A minibinder against the Doc toxin

The surface this binder covers on the Death on curing (Doc) toxin from Desulfovibrionales is largely helical and rich in acidic side chains, with nonpolar patches among them and a strand to one side. The binder is a helical miniprotein of 76 residues. Nothing here has been assayed: the structures and all changes in binding are a model's predictions.

Target sequence: MKRYALEITVHAQDDLGDIGEYIESRDGEEQAHAVLDSLLEAVHSLQSLPERGNHPPEMKRLGLTGVRELHVMSYRVLYQIAAGTVYVVAFISARRDVQAQLSERLLR

Starting binder sequence: DPRGLIARLIYSVRRVQRQAKTDDRQPEKLEREARRLIRIIEDNRDKLPPRGAVDRLLSTLRDLAARLRRIRRRRR

Co-folded model of the target and the binder:
Amino acid sequence: MKRYALEITVHAQDDLGDIGEYIESRDGEEQAHAVLDSLLEAVHSLQSLPERGNHPPEMKRLGLTGVRELHVMSYRVLYQIAAGTVYVVAFISARRDVQAQLSERLLR
Amino acid sequence: DPRGLIARLIYSVRRVQRQAKTDDRQPEKLEREARRLIRIIEDNRDKLPPRGAVDRLLSTLRDLAARLRRIRRRRR
């Protein structure tokens, strides 16, 4: 079974910070840590079988098939696969539109 | 452990930055926290991703610690 390298982009790191701050304000520090740990557990799982993630429907409608996602708790983990590496490009709320969130990160 | 450490560090650094901006700042406490986070990063450098994210966190923390130290000195 192929094991992929893993990278978390600067934008995705900023998303993790935003999520941590949001959860802390709502549910406290311990819950923020638990959510961040769950997101990173899912991220590390992508080193195996990363093609199992579906394409976001809103991106498929635009013909953009290079982005995949996993759903973790109330979040979508968005990533791309290139040259033996998984690039995590965003963490967004499951209710948010991926197209709007990624328009400046991927379309170049 | 180390797999979630980068995410928790990102969150912790942003928390210190936010607290340093409020009107009820505690510069001694915040400087100690910034220095603690620097030590955690340096002690775990080999377990953190090699991309520029770690360097960005260190630069942020070092700038905060220097600013907070200047605030402390003016109060003496």

At the start, the binder's first helix supplies nearly all the contacts. Its Arg8, Arg14, Arg15 and Arg18 form salt bridges with target carboxylates, while its Ala7, Ile10 and Tyr11 pack against the surface. From the third helix, Arg56 reaches the target's Asp14. Each variant is built on the best design so far, the incumbent, and compared with it.

The R51H variant should bind the target less tightly than the incumbent. Arg51, in the binder's third helix, has no steady target contact, and with histidine there the binder cannot be placed with confidence. The contacts do not explain the loss, and arginine stays.

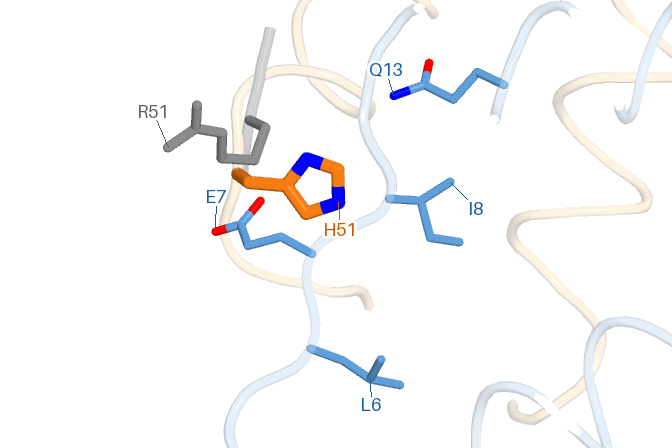
R51H near the target's Leu6, Glu7, Ile8 and Gln13, with the old side chain gray, the new one orange and target residues blue. The close-ups each come from a single predicted structure, whose polar contacts are dashed; a bond that most other predictions lack is treated as absent in the text.

Versus the incumbent, G4I with G52M is predicted to bind better. Gly4, in the binder's first helix, only grazes the target's Asp37 and Leu40, whereas isoleucine packs against both and against Glu41. Position 52, in the third helix, makes no steady contact before or after, though the nearby Pro50 and Ala53 now meet the target's Ile8 and Gln13. Added packing could explain the gain, as could steadier helices once two flexible glycines are gone. Neither swap can claim the credit alone, and both are carried forward.

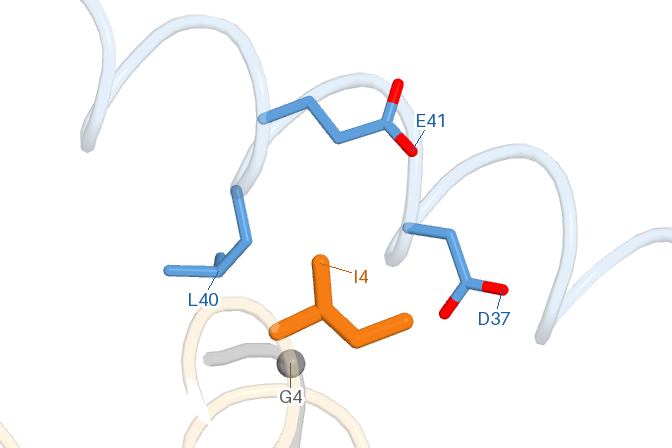
G4I beside the target's Asp37, Leu40 and Glu41.

The variant combining R8T, I10V, R14H and R51M is thought to leave the binder far less able to bind. In the incumbent, Arg8 pairs with the target's Asp37, Arg14 pairs with Asp18 and Glu21, Ile10 rests on Gln13, and Arg51 only brushes Glu7. No reliable pose emerges after the swaps. Stripping three arginines from the partner of an acidic surface may be costly, but the blame cannot be apportioned, and the set is dropped.

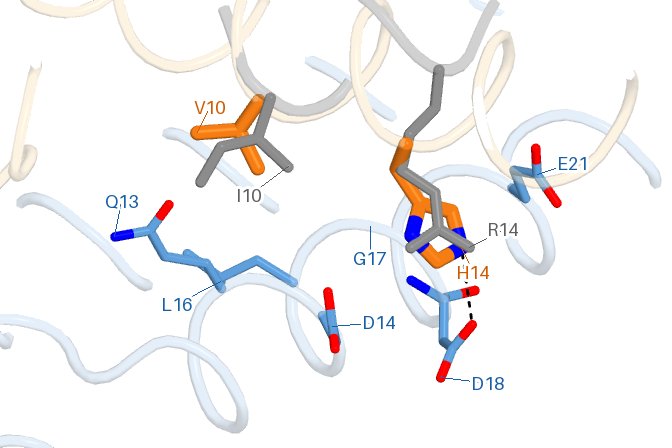
R14H and I10V with the target's Gln13, Asp14, Leu16, Gly17, Asp18 and Glu21.

The I10H variant, weighed against the incumbent, is predicted to bind worse. The binder's Ile10 packs on the target's Gln13, while histidine makes only glancing contact with Gln13 and Asp14. The binder shifts, and its Arg3 loses hold of the target's His44, pairing with Glu7 instead. A flat, polar ring seems a poor substitute for an aliphatic side chain here, so Ile10 remains.

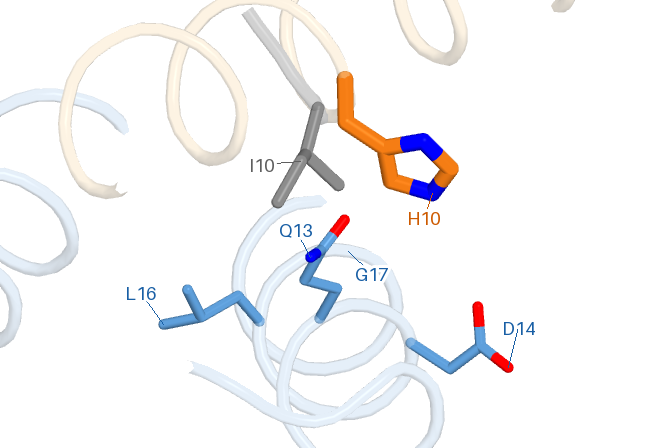
I10H with the target's Gln13, Asp14, Leu16 and Gly17.

The R14Y variant probably binds much less strongly. The binder's Arg14 lies across the target's Gly17 and forms salt bridges with Asp18 and Glu21; tyrosine leaves the binder without a dependable placement. The swap both removes a charge and introduces a bulky, rigid ring, which may fit badly where a flexible chain lay close to the target's helix. It is not kept.

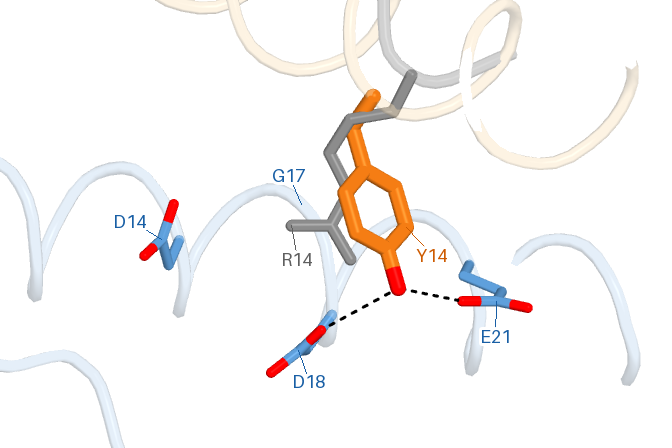
R14Y with the target's Asp14, Gly17, Asp18 and Glu21.

Should P50S be adopted, the target is expected to be held far more tightly. Pro50, in the loop before the binder's third helix, simply packs on Glu7 and Ile8 of the target's strand. Serine keeps that packing and adds hydrogen bonds to Glu7, to the backbone of Ile8, and from its own backbone to that of Leu6. The backbone of the binder's Arg51 also bonds to Glu7. Proline has neither an amide hydrogen nor a hydroxyl, so serine plausibly satisfies polar groups on the strand that proline could not. This variant becomes the incumbent.

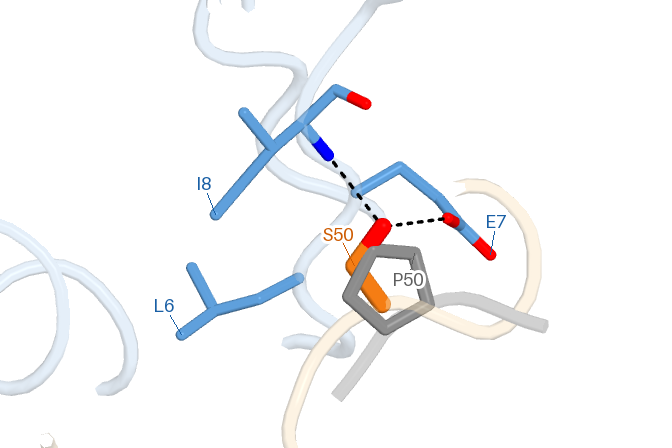
P50S against the target's Leu6, Glu7 and Ile8.

The A7G variant should bind about as well as the incumbent. The binder's Ala7 packs among the target's Leu16, Leu36 and Leu40, while glycine retains only a light touch on the latter two. The methyl group apparently adds little despite its nonpolar setting. The incumbent is unchanged.

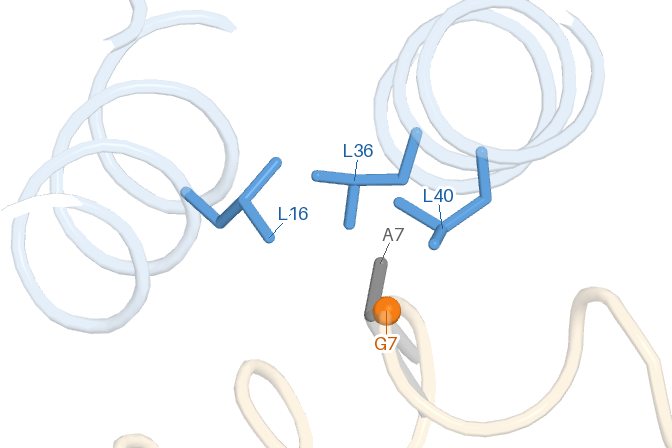
A7G facing the target's Leu16, Leu36 and Leu40.

Versus the incumbent, I6A, Y11V, R15K and S50D together are predicted to bind far worse. They alter the binder's Ile6, which rests on the target's Leu40; Tyr11, which spreads over Gly20, Glu24, Glu29, His33 and Leu36; Arg15, which pairs with Glu24 and Glu29; and Ser50 at the strand. The resulting complex is too uncertain to read. Valine cannot cover the area of a ring, and aspartate would bring a negative charge up to the target's Glu7, but neither suspect is isolated. All are discarded.

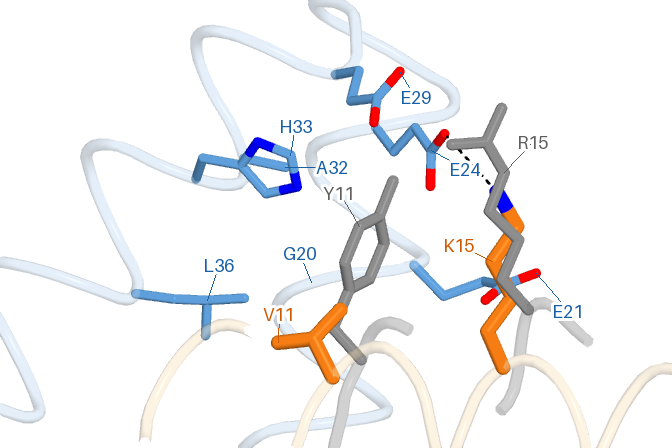
Y11V and R15K with target residues including Gly20, Glu24, Glu29, His33 and Leu36.

The variant with Y11F and R32A is thought to leave the binder just as able to bind. Phenylalanine gives up the hydrogen bond from the binder's Tyr11 to the target's Glu24, yet covers much the same patch, touching Ala32 in place of Glu29. Position 32 of the binder, in its second helix, has no steady contact either way. The ring thus seems to matter more than its hydroxyl. The incumbent stands.

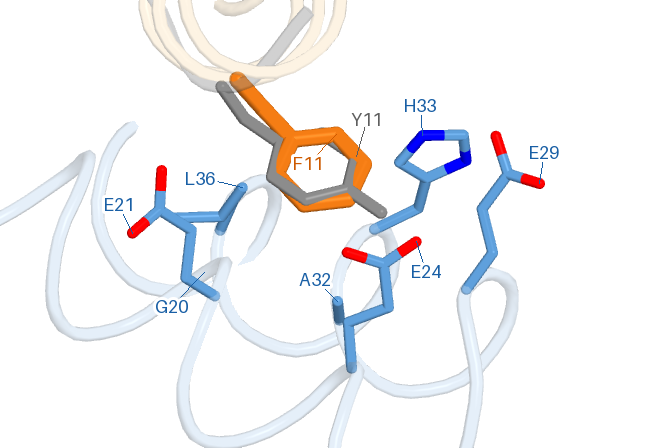
Y11F over the target's Gly20, Glu24, Glu29, Ala32, His33 and Leu36.

When R3Q with S50T is set against the incumbent, its modelled binding is judged far worse. The binder's Arg3 packs on the target's His44, but glutamine lies against Leu6 instead, and Thr50 keeps none of serine's contacts with the strand. The whole binder shifts, its Ile4 moving from the target's Asp37 and Glu41 to Val43 and His44. Losing the loop's hydrogen bonds is a likely cause, although either swap could have prompted the move. Neither is kept.

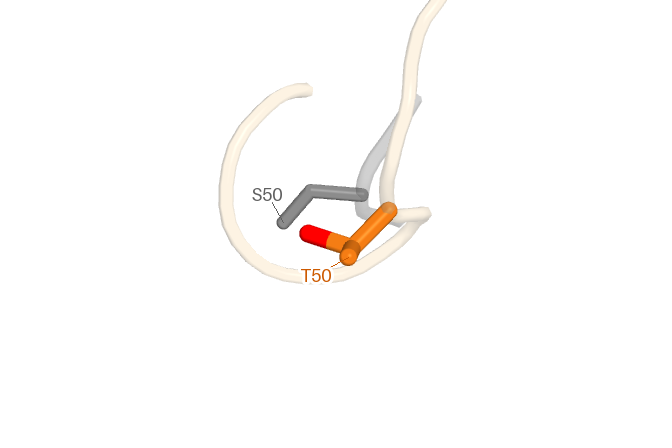
S50T, with the old binder laid onto the new pose and no target residue close enough to be drawn.

The variant with R14S and R51K probably binds as strongly as the incumbent. The binder's Ser14 trades arginine's salt bridges and packing for a hydrogen bond to the target's Glu21, while Lys51 preserves the backbone bond to Glu7. Elsewhere, the binder's Arg8 gains a hydrogen bond to the target's His33 and its Ile10 reaches Leu16, which may offset the loss. The incumbent is retained.

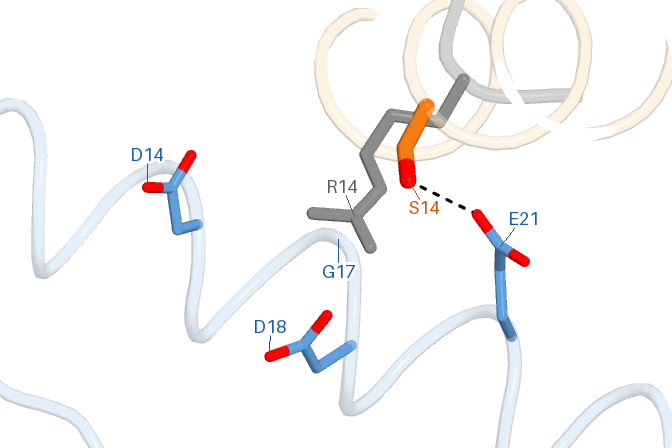
R14S with the target's Asp14, Gly17, Asp18 and Glu21.

Should P49E be adopted, the target is predicted to be held about equally tightly. Pro49, in the binder's loop, touches only the target's Leu6. Glutamate keeps that contact, packs on His44, hydrogen-bonds to Gln47 and forms a salt bridge with the target's Arg3. However, the binder's Ser50 loses its backbone bond to Leu6, and the binder's own Arg3 comes close to the like charge of the target's Arg3. Gains and losses may cancel, and the swap is not taken up here.

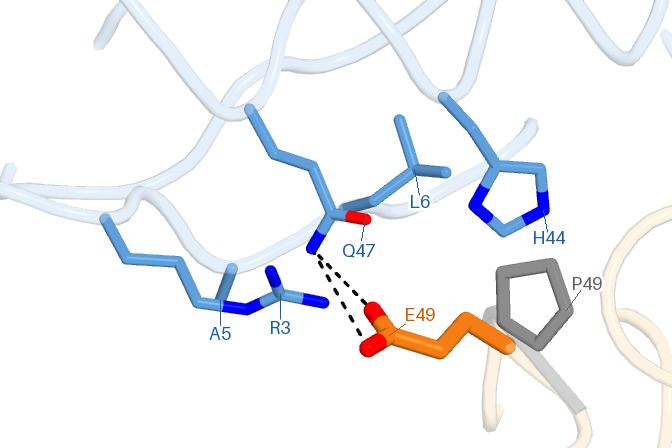
P49E with the target's Arg3, Ala5, Leu6, His44 and Gln47.

The R51K variant should bind as well as the incumbent. The binder's residue 51 bonds to the target's Glu7 through its backbone, which lysine offers just as arginine does. Since histidine fared worse in an earlier design, a long, positive side chain may still be useful here. Arginine stays.

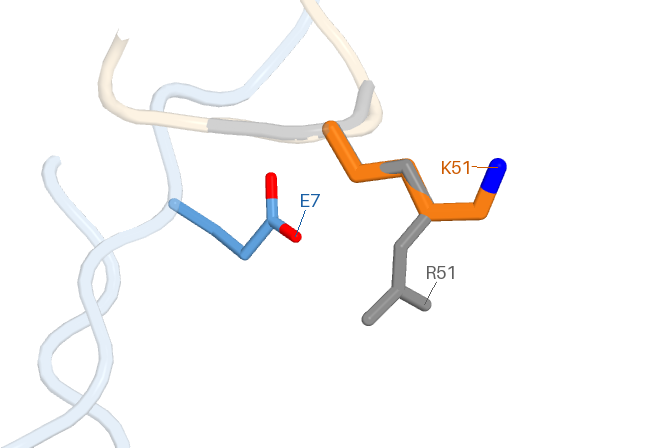
R51K beside the target's Glu7.

Versus the incumbent, the combination of R8Y, R14Y, R18L and A53L is expected to bind far worse. It removes the binder's arginines that pair with the target's Asp37, Asp18, Glu21 and Glu24, and enlarges Ala53 where it rests on Gln13. No trustworthy pose is found. R14Y was already very damaging alone, so little can be concluded about its companions, and the set is rejected.

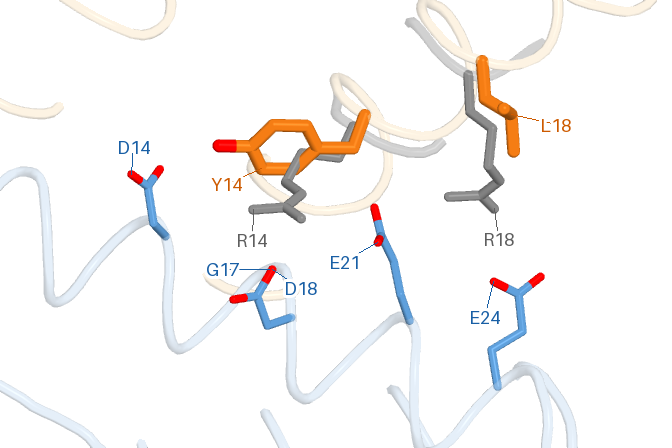
R14Y and R18L, laid onto the earlier design's pose, with the target's Asp14, Gly17, Asp18, Glu21 and Glu24.

The K21R variant is thought to leave the binder equally able to bind. Neither lysine nor arginine at this position in the binder's first helix makes steady contact with the target, and the charge is conserved. The incumbent stays.

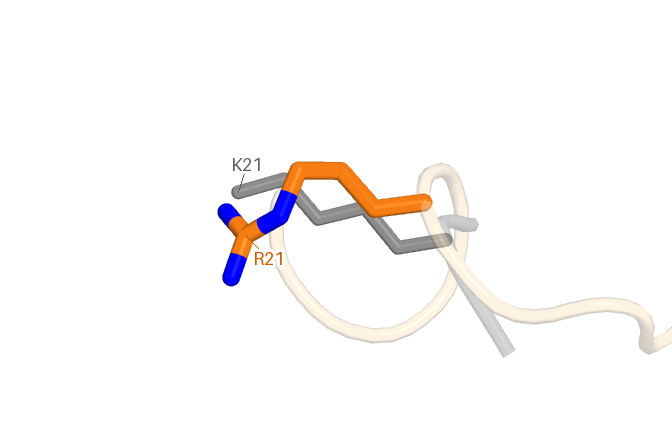
K21R, with no target residue close enough to be drawn.

The S50T variant is compared with the incumbent, and its predicted binding is far worse. The binder's Thr50 still packs on the target's Leu6, Glu7 and Ile8, but all of serine's hydrogen bonds are gone. Threonine has a hydroxyl too, so its extra methyl presumably prevents the close approach or orientation those bonds require. This swap alone could account for the earlier loss with R3Q. Serine is kept.

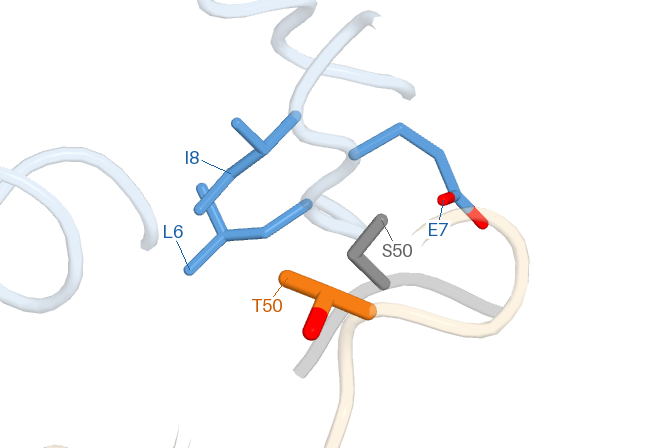
S50T against the target's Leu6, Glu7 and Ile8.

The R14S variant probably binds as strongly as the incumbent. Once again the binder's Ser14 hydrogen-bonds to the target's Glu21 in place of the salt bridges, and its Arg8 and Ile10 gain contacts with His33 and Leu16. The charge at position 14 therefore looks dispensable, which suggests that tyrosine's difficulty was its bulk or shape. With no gain, Arg14 remains.

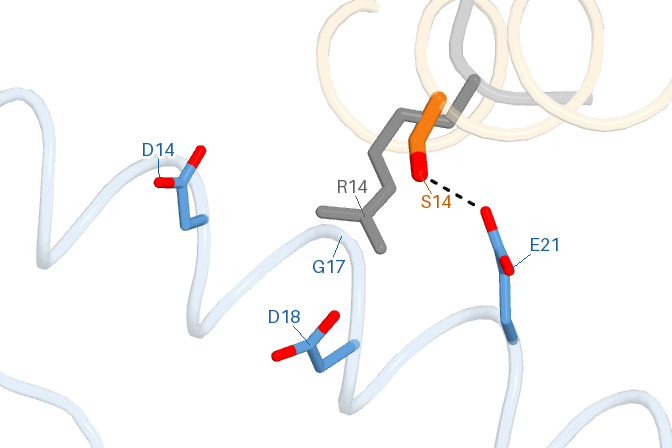
R14S near the target's Asp14, Gly17, Asp18 and Glu21.

Should A7G, Y11F, P49E and T60I be adopted together, the target is predicted to be held more tightly. The binder's Gly7 again only skims the target's leucines, Phe11 covers tyrosine's patch plus Ala32, and Glu49 engages the target's Arg3, Leu6, His44 and Gln47. Position 60, in the third helix, has no steady contact as threonine or isoleucine. The binder's Ile10 gains Leu16, while its Ile4 and Ile6 leave Leu40. The first three swaps brought no gain in earlier variants and T60I is untested alone, so the benefit may come from their combination or from an effect on the binder's fold; the contacts do not settle it. All four are carried forward.

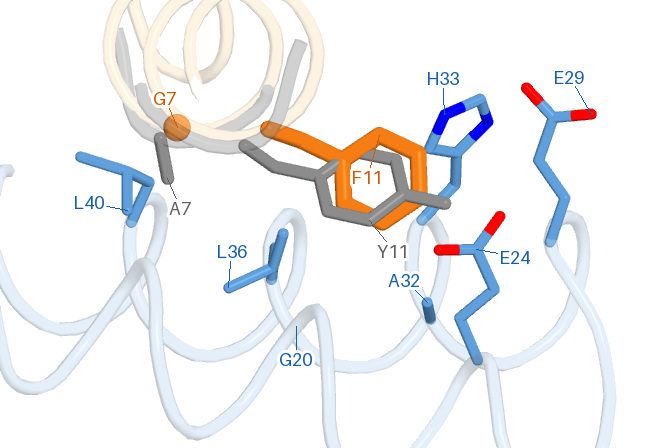
Y11F and A7G with the target's Gly20, Glu24, Glu29, Ala32, His33, Leu36 and Leu40.

This variant is the best design overall. It carries G4I, A7G, Y11F, P49E, P50S, G52M and T60I, has a confidently modelled interface, and is predicted to bind far better than the starting binder.

Final binder sequence: DPRILIGRLIFSVRRVQRQAKTDDRQPEKLEREARRLIRIIEDNRDKLESRMAVDRLLSILRDLAARLRRIRRRRR

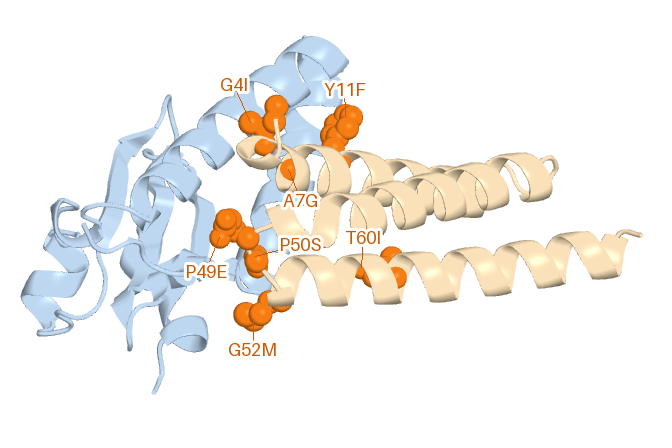
The whole final complex, with the target pale blue, the binder pale orange and the side chains that differ from the start as orange spheres.

The predictions favor a binder that engages both the target's helices and its strand. At the strand, the clearest preference is for serine at binder position 50, hydrogen-bonding to Glu7 and Ile8; proline and even threonine fare far worse. Along the first helix, they favor aliphatic packing at position 10, against the target's Gln13 and Leu16, and an aromatic ring at position 11, with or without a hydroxyl, over the patch around Gly20, His33 and Leu36. Arginines at binder positions 8, 15, 18 and 56 complement the acidic surface in the best model, though none is tested singly. Position 14 accepts arginine or serine, and position 51 arginine or lysine. Ile4, Gly7, Glu49, Met52 and Ile60 help only as parts of groups, so far as these variants show. The changes to avoid are histidine at binder position 10 or 51, tyrosine at 14, a branched side chain at 50, and the removal of several interface arginines at once.